User: What is the target?

Expert: It is a CopC domain-containing protein from Sphingomonadaceae, possibly just one domain of it. The site spans strands and neighboring loops, mixing greasy side chains with polar groups.

User: Here is the target: MPAATELTYSFPGAGTIEREPVPFVQLGFGGAVDMVTVSIIEPDNTQTELYNAATDLVPMKTNAMFAITLPTSLDAPGNYRISYTITVPGKGTTAETKSGAFSFTIDLPRQPAADTPEQGKTSKAD

And the starting nanobody, numbered sequentially along its chain: QVQLQESGGGLVQAGGSLRLSCAASGNISSNDVMGWYRQAPGKEREFVAAINFRGFAKYADSVKGRFTISRDNAKNTVYLQMNSLKPEDTAVYYCASLNPAYWGQGTQVTVSS

Computed backbone of the complex, before any changes:
């Protein structure tokens, strides 16, 4: 059985390549947790906080699954990282705090057509 | 609290279609991601489709091209159009509001061969 704090599911899946824009993220855990923070690190190393229990009005507590809609759908190619901090309520008088992360890549390559010309050298394109 | 009520399940022959509805009420955030999950007998609940408030959707690979999720924000209702149904789509379908997860009671979909 996975520990309550173990990330058992994510969207995008850890290490996956997404070929469509990403409109939200999902995190699933082995048992009920309280979400404390969630942040995203974009390919340009910009870090944006997506959730913070100290400031957000909608509590993300006592649940095994959460989804967060993004301010805009992610469509820039590159590697993304979701970082999170959670606690497990009810462990005596002190909640246990855990941190974790997962990464995914956005890649929107055009599917090659059967007759696509070979990529040639670009020796005269300067 | 969020209350979710599914409807539209039933028995259908393979190749057929069904449309599920899920009406939500209560403290619904404009940031809510809503979706559908399903659970077949003896299996764990699995993701089917989800849609955010702006109407952008994600699908499980097993249903892409056959299922379409949509929502009507004025009615706080999410729909799942299921086409080209297969026996392996047989399951209880649960509507979810995912900020954090709230679940409906489920509606049975049975696809006969």

How do they meet?

Expert: All structures and binding effects here are predictions, not measurements. The nanobody's CDR1 and CDR2 cover the target's Pro23, Phe24 and Thr69, while CDR3 hydrogen-bonds to the target's backbone at Met65 and Ala67.

User: One design has isoleucine in place of Val33, glutamate in place of Lys58 and arginine in place of Pro100. Valine contacts the target's Phe24, Ala67 and Thr69; lysine its Phe11 and Phe24; proline its Met60, Asn63 and Phe66. How does it fare?

Expert: It is computed to be unfavorable, so the start remains the current lead. No reliable pose emerges. The new charges may suit these largely nonpolar patches poorly, though no substitution is isolated.

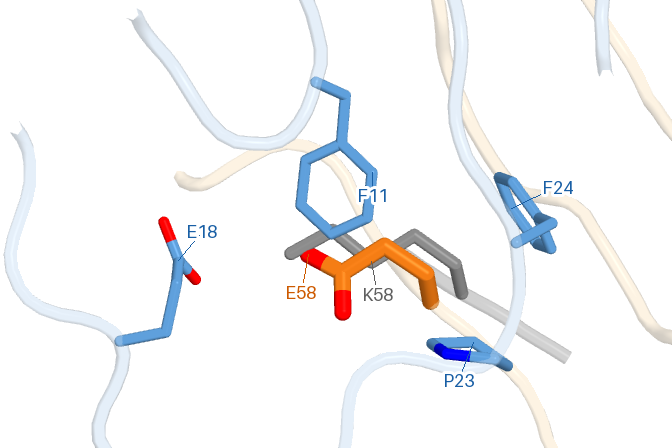
Glutamate in place of Lys58, with the old side chain gray, the new one orange and the target's Phe11, Glu18, Pro23 and Phe24 blue. In every panel, a dashed line is a polar contact in that particular model; the text follows the consensus of the predictions, so the two can differ.

User: What about aspartate in place of Lys58, valine in place of Leu98 and asparagine in place of Ala101? Besides lysine's aromatic contacts, leucine meets the target's Ala67, and alanine hydrogen-bonds through its backbone to the target's Asn63 and Met65.

Expert: The computed effect is strongly unfavorable, and the binder's placement is uncertain. Aspartate may sit badly near the target's phenylalanines and acidic Glu18.

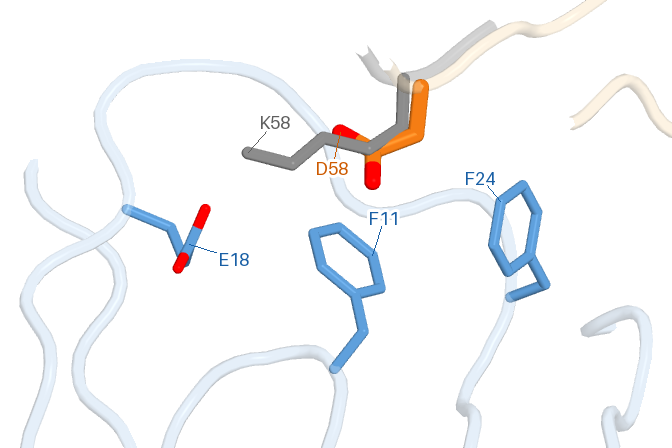
Aspartate in place of Lys58, with the target's Phe11, Glu18 and Phe24.

User: Try alanine in place of Ser29, serine in place of Ala50 and serine in place of Pro100. Ser29 grazes the target's Val58, Ala50 rests on its Phe24, and Pro100 on its Met60, Asn63 and Phe66.

Expert: This design is computed to be very unfavorable and has no dependable pose. The serines make two nonpolar contacts polar, and losing proline may loosen CDR3.

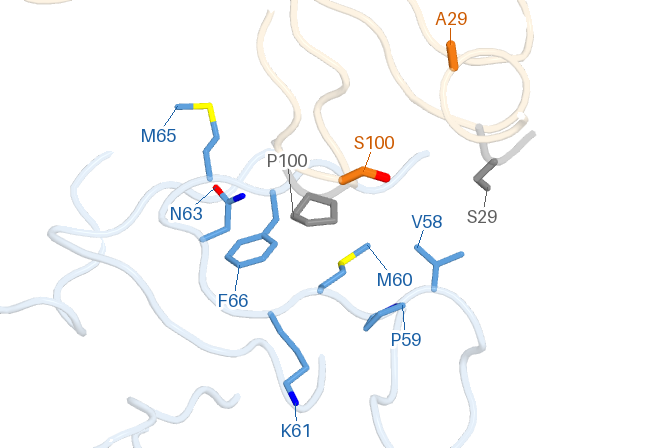
Serine in place of Pro100 and alanine in place of Ser29, overlaid on the earlier pose, with target residues including Val58, Met60, Asn63 and Phe66.

User: And tyrosine in place of Phe56, which lies against the target's Pro23, with aspartate in place of Lys58, beside its Phe11 and Phe24?

Expert: Together they are computed to be strongly unfavorable, leaving the binding geometry unresolved. Acid at binder position 58 is a recurring suspect, but the added hydroxyl could also matter.

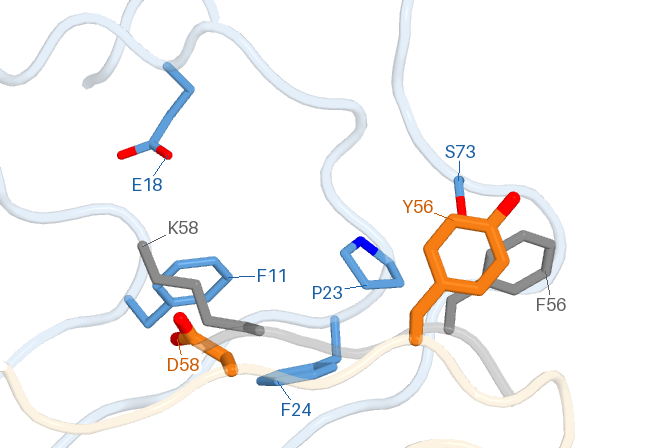
Tyrosine in place of Phe56 and aspartate in place of Lys58, with the target's Phe11, Glu18, Pro23 and Phe24.

User: Consider isoleucine in place of Val33, methionine in place of Phe56 and glycine in place of Lys58. The old residues cover the target's Phe11, Pro23, Phe24, Ala67 and Thr69.

Expert: That combination is computed to be favorable and becomes the current lead. Isoleucine contacts the target's Phe24 and Ala67, methionine keeps its Pro23, and glycine only skims its phenylalanines. The pose shifts, bringing the binder's Phe47 onto the target's Tyr9 and Phe11, and the binder's Tyr37 onto that same tyrosine. Binder residues Asn52 and Leu98 each lose a hydrogen bond, and Arg54 loosens from the target's Pro71. Removing lysine's bulk may let the framework settle closer, though all three substitutions share the result.

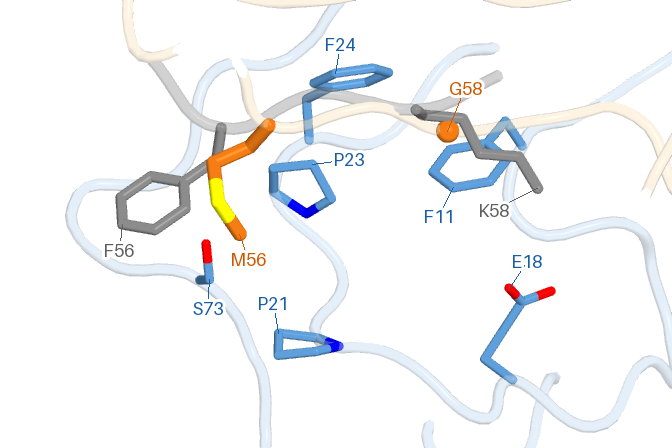
Methionine in place of Phe56 and glycine in place of Lys58, with the target's Phe11, Pro21, Pro23 and Phe24.

User: From there, take glycine in place of Ala50, valine in place of Ala57 and leucine in place of Asn99. Ala50 meets the target's Phe24, Ala57 brushes its Pro23 and Phe24, and Asn99 hydrogen-bonds to its Ala67 backbone.

Expert: A large unfavorable change is computed, with no trustworthy pose. Leucine's side chain cannot hydrogen-bond and glycine removes a packing methyl, so either could contribute.

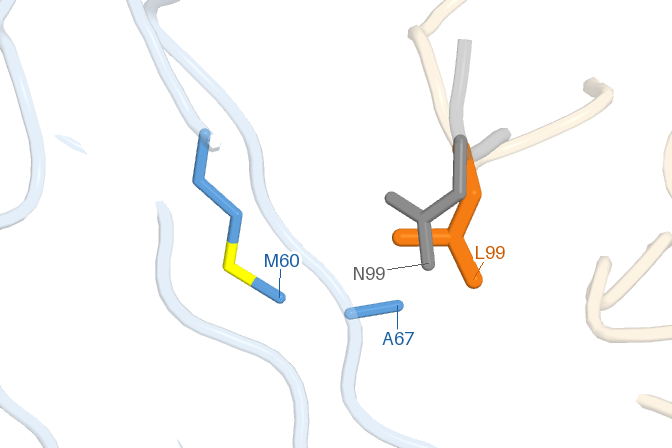
Leucine in place of Asn99, with the target's Met60 and Ala67.

User: How about lysine in place of Arg54 and asparagine in place of Ala101? Arginine now lightly touches the target's Leu70 and Pro71, and alanine its Asn63.

Expert: The pair is computed to be favorable, making this the current lead. Lysine stays at the fringe, while asparagine hydrogen-bonds to the target's Asn63 and Met65 backbone. The binder's Ile33 gains the target's Thr69, and the binder's Tyr37 leaves the target's Tyr9. The new bonds plausibly help, although this asparagine also appeared in an unfavorable design with different partners.

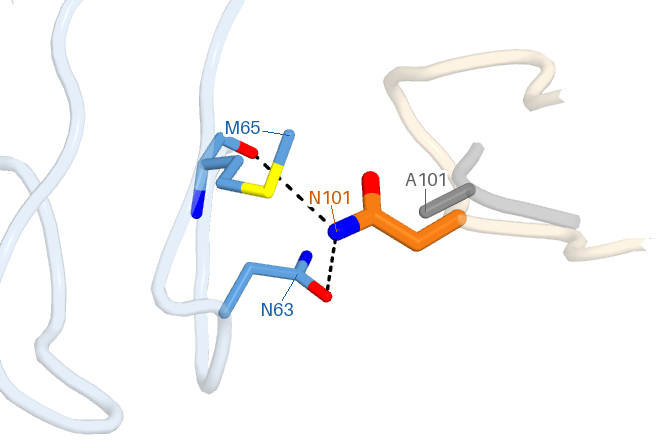
Asparagine in place of Ala101, with the target's Asn63 and Met65.

User: Suppose we put leucine in place of Ala57, phenylalanine in place of Leu98 and threonine in place of Asn99. Alanine skims the target's Pro23 and Phe24, while the other two engage its Ala67.

Expert: These are computed to be markedly unfavorable, and the model cannot place the binder confidently. Added bulk may crowd the interface, or threonine may miss asparagine's backbone partner.

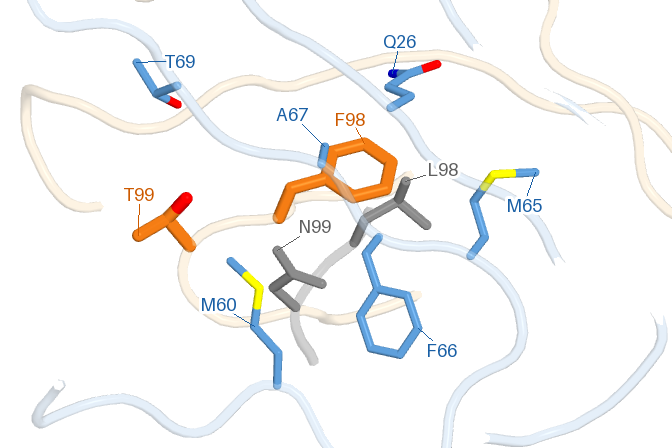
Phenylalanine in place of Leu98 and threonine in place of Asn99, with the target's Met60, Met65, Phe66 and Ala67.

User: What of phenylalanine in place of Met56, which contacts the target's Pro23 and Ser73, and arginine in place of Gly58, just touching its Phe11 and Phe24?

Expert: The design is computed to be highly unfavorable, with no clear docking arrangement. Restoring bulk at both positions may obstruct the shifted pose.

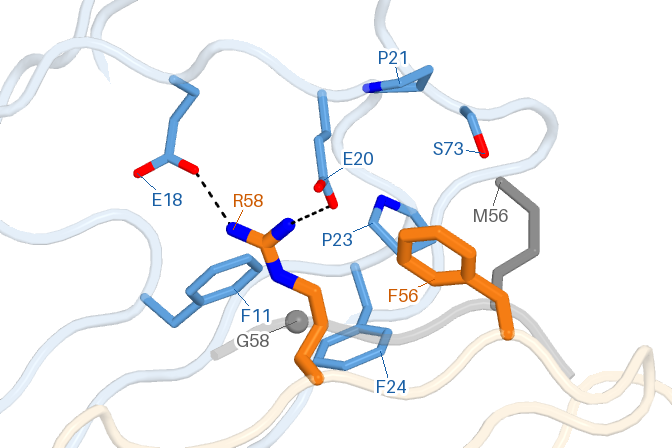
Arginine in place of Gly58 and phenylalanine in place of Met56, with the target's Phe11, Pro23, Phe24 and Ser73.

User: Another has lysine in place of Asn52, which grazes the target's Pro23 and Phe24, and arginine in place of Asn101, which bonds to its Asn63 and Met65.

Expert: The computed outcome is very unfavorable, and the pose is uncertain. Neither patch offers an acidic partner, so long, positive side chains may be hard to accommodate.

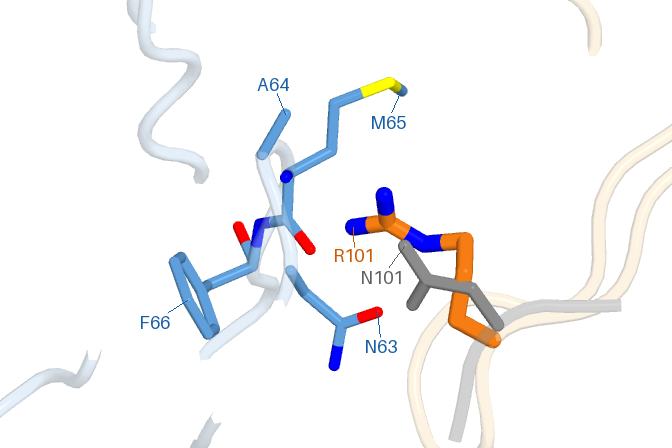
Arginine in place of Asn101, overlaid on the earlier pose, with the target's Asn63, Ala64, Met65 and Phe66.

User: And threonine in place of Ala50, against the target's Phe24, with histidine in place of Tyr59, at the edge of its Phe11?

Expert: This is computed to be strongly unfavorable, without a credible pose. Serine, glycine and threonine at binder position 50 all accompany large setbacks, suggesting that a methyl fits best, though none is tested alone.

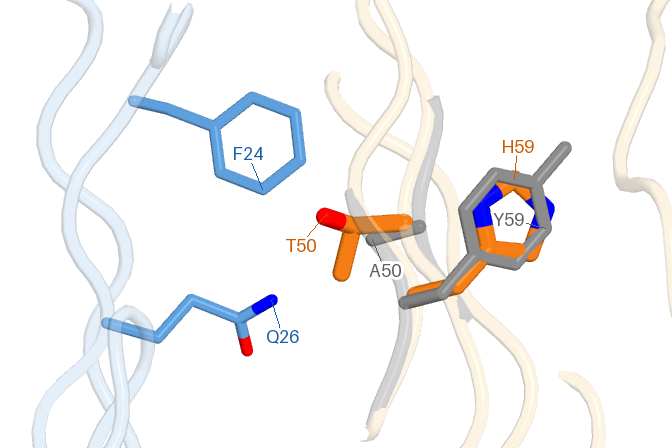
Threonine in place of Ala50 and histidine in place of Tyr59, overlaid on the earlier pose, with the target's Phe24 and Gln26.

User: Take serine in place of Asn31, glutamate in place of Ile33 and aspartate in place of Asn52. Asn31's backbone bonds to the target's Thr69; Ile33 covers its Phe24, Ala67 and Thr69; Asn52 brushes its Pro23 and Phe24.

Expert: The set is computed to be sharply unfavorable, and no convincing complex emerges. Burying carboxylates against that nonpolar patch would probably cost them their water without compensation.

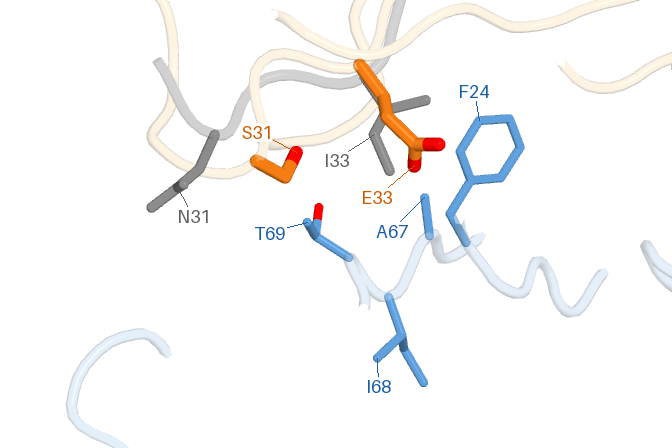
Glutamate in place of Ile33 and serine in place of Asn31, overlaid on the earlier pose, with the target's Phe24, Ala67, Ile68 and Thr69.

User: What about asparagine in place of Asp32, glycine in place of Leu98 and glutamine in place of Asn101? Aspartate has no lasting contact, leucine rests on the target's Ala67, and Asn101 bonds to its Asn63 and Met65.

Expert: This design is computed to be favorable and takes over as the current lead. Neither new amide holds a steady contact, and glycine only grazes the target's Ala67. The pose shifts, however, and the binder's Asn99 pairs backbone to backbone with that alanine. Glycine may give CDR3 room for this pairing, but the contacts explain the gain only partly.

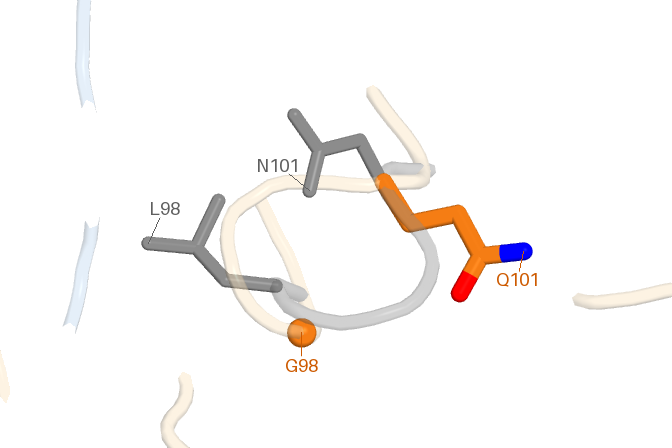
Glycine in place of Leu98 and glutamine in place of Asn101, with the old binder overlaid on the new pose and no target residue close enough to draw.

User: Now try isoleucine in place of Asn31, arginine in place of Lys54 and phenylalanine in place of Met56. Of these, only methionine makes steady contacts, with the target's Pro21, Pro23 and Ser73.

Expert: The effect is computed to be strongly unfavorable. In a shifted pose, isoleucine finds no steady partner, arginine skims the target's Pro71 and Thr72, and phenylalanine keeps only its Pro23. A rigid ring may follow this surface less well than methionine.

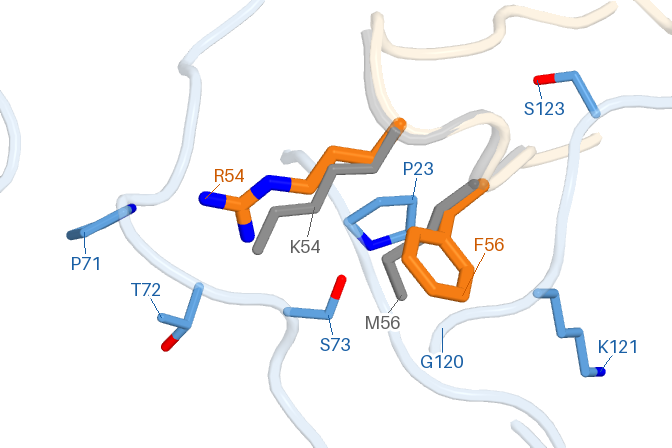
Phenylalanine in place of Met56 and arginine in place of Lys54, with target residues including Pro23, Pro71, Thr72 and Ser73.

User: And arginine in place of Lys54, which lacks a steady contact, with aspartate in place of Gly58, which brushes the target's Phe11, Pro23 and Phe24?

Expert: Their computed effect is highly unfavorable, with the pose undetermined. Aspartate again puts bulk and charge beside aromatic rings, a likely cause, though arginine cannot be cleared.

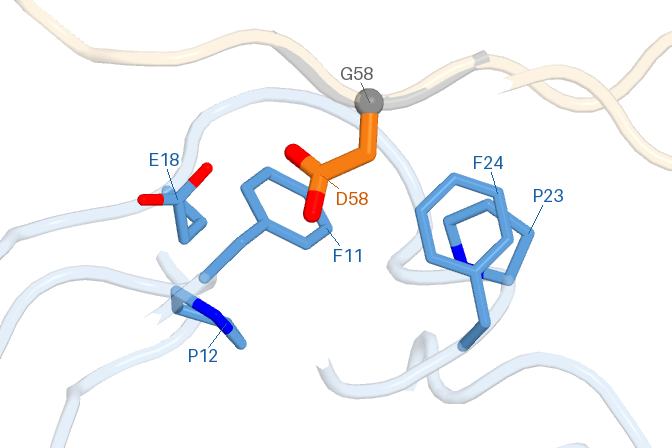
Aspartate in place of Gly58, overlaid on the earlier pose, with the target's Phe11, Glu18, Pro23 and Phe24.

User: How about phenylalanine in place of Met56, on the target's Pro21, Pro23 and Ser73, and alanine in place of Gly58, close to its Phe11, Pro23 and Phe24?

Expert: The pair is computed to be very unfavorable. Alanine presses against all three of those neighbors, while phenylalanine only grazes the target's Pro23 and Ser73. The pose moves, pulling the binder's Phe47 off the target's Tyr9 and Phe11, and the binder's Arg45 off the target's Met65. Even a methyl may wedge the framework away, although the ring could also be responsible.

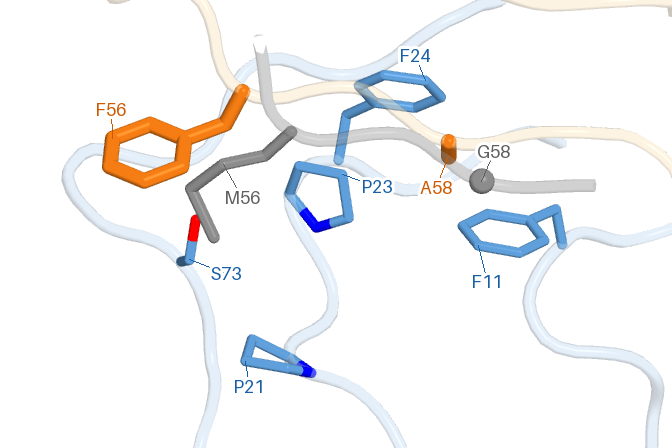
Phenylalanine in place of Met56 and alanine in place of Gly58, with the target's Phe11, Pro21, Pro23, Phe24 and Ser73.

User: Which design is best overall?

Expert: The one carrying Asn32, Ile33, Lys54, Met56, Gly58, Gly98 and Gln101. It is computed to be far more favorable than the start, with a confidently modelled interface.

Its sequence is: QVQLQESGGGLVQAGGSLRLSCAASGNISSNNIMGWYRQAPGKEREFVAAINFKGMAGYADSVKGRFTISRDNAKNTVYLQMNSLKPEDTAVYYCASGNPQYWGQGTQVTVSS

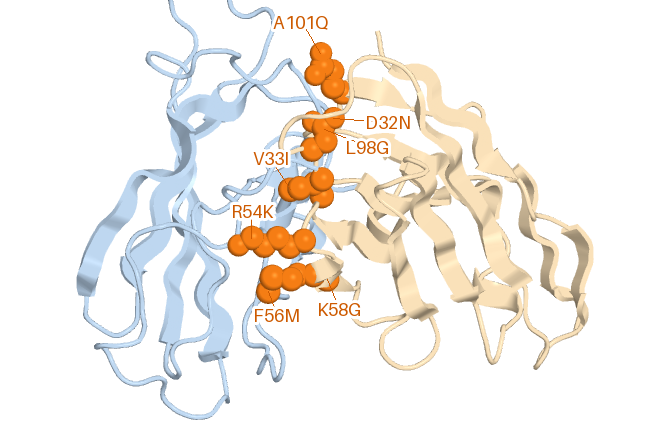
The final complex, with the target pale blue, the binder pale orange and side chains that differ from the start as orange spheres.

User: What does this target want from a binder?

Expert: The predictions favor nonpolar packing supported by hydrogen bonds. The binder's Ile33 and Ala50 cover the target's Phe24, and its flexible Met56 spans the target's Pro21, Pro23 and Ser73. In the framework, Phe47 meets the target's Tyr9, Phe11 and Gln26, while Tyr37, Arg45 and Trp103 surround the target's Met65. Tyr37 also hydrogen-bonds to the target's Gln26. The binder's Lys64 forms a salt bridge with the target's Glu18, though the binder's Asp61 puts a like charge nearby. In CDR3, Asn99 and Pro100 bond through their backbones to the target's Ala67 and Asn63.

Glycine is favored at binder positions 58 and 98, probably for the room it leaves. The predictions argue against charges beside the target's phenylalanines, an aromatic ring at binder position 56, and replacing the binder's Ala50, Asn99 or Pro100. Because the substitutions come in groups, each individual preference remains an inference.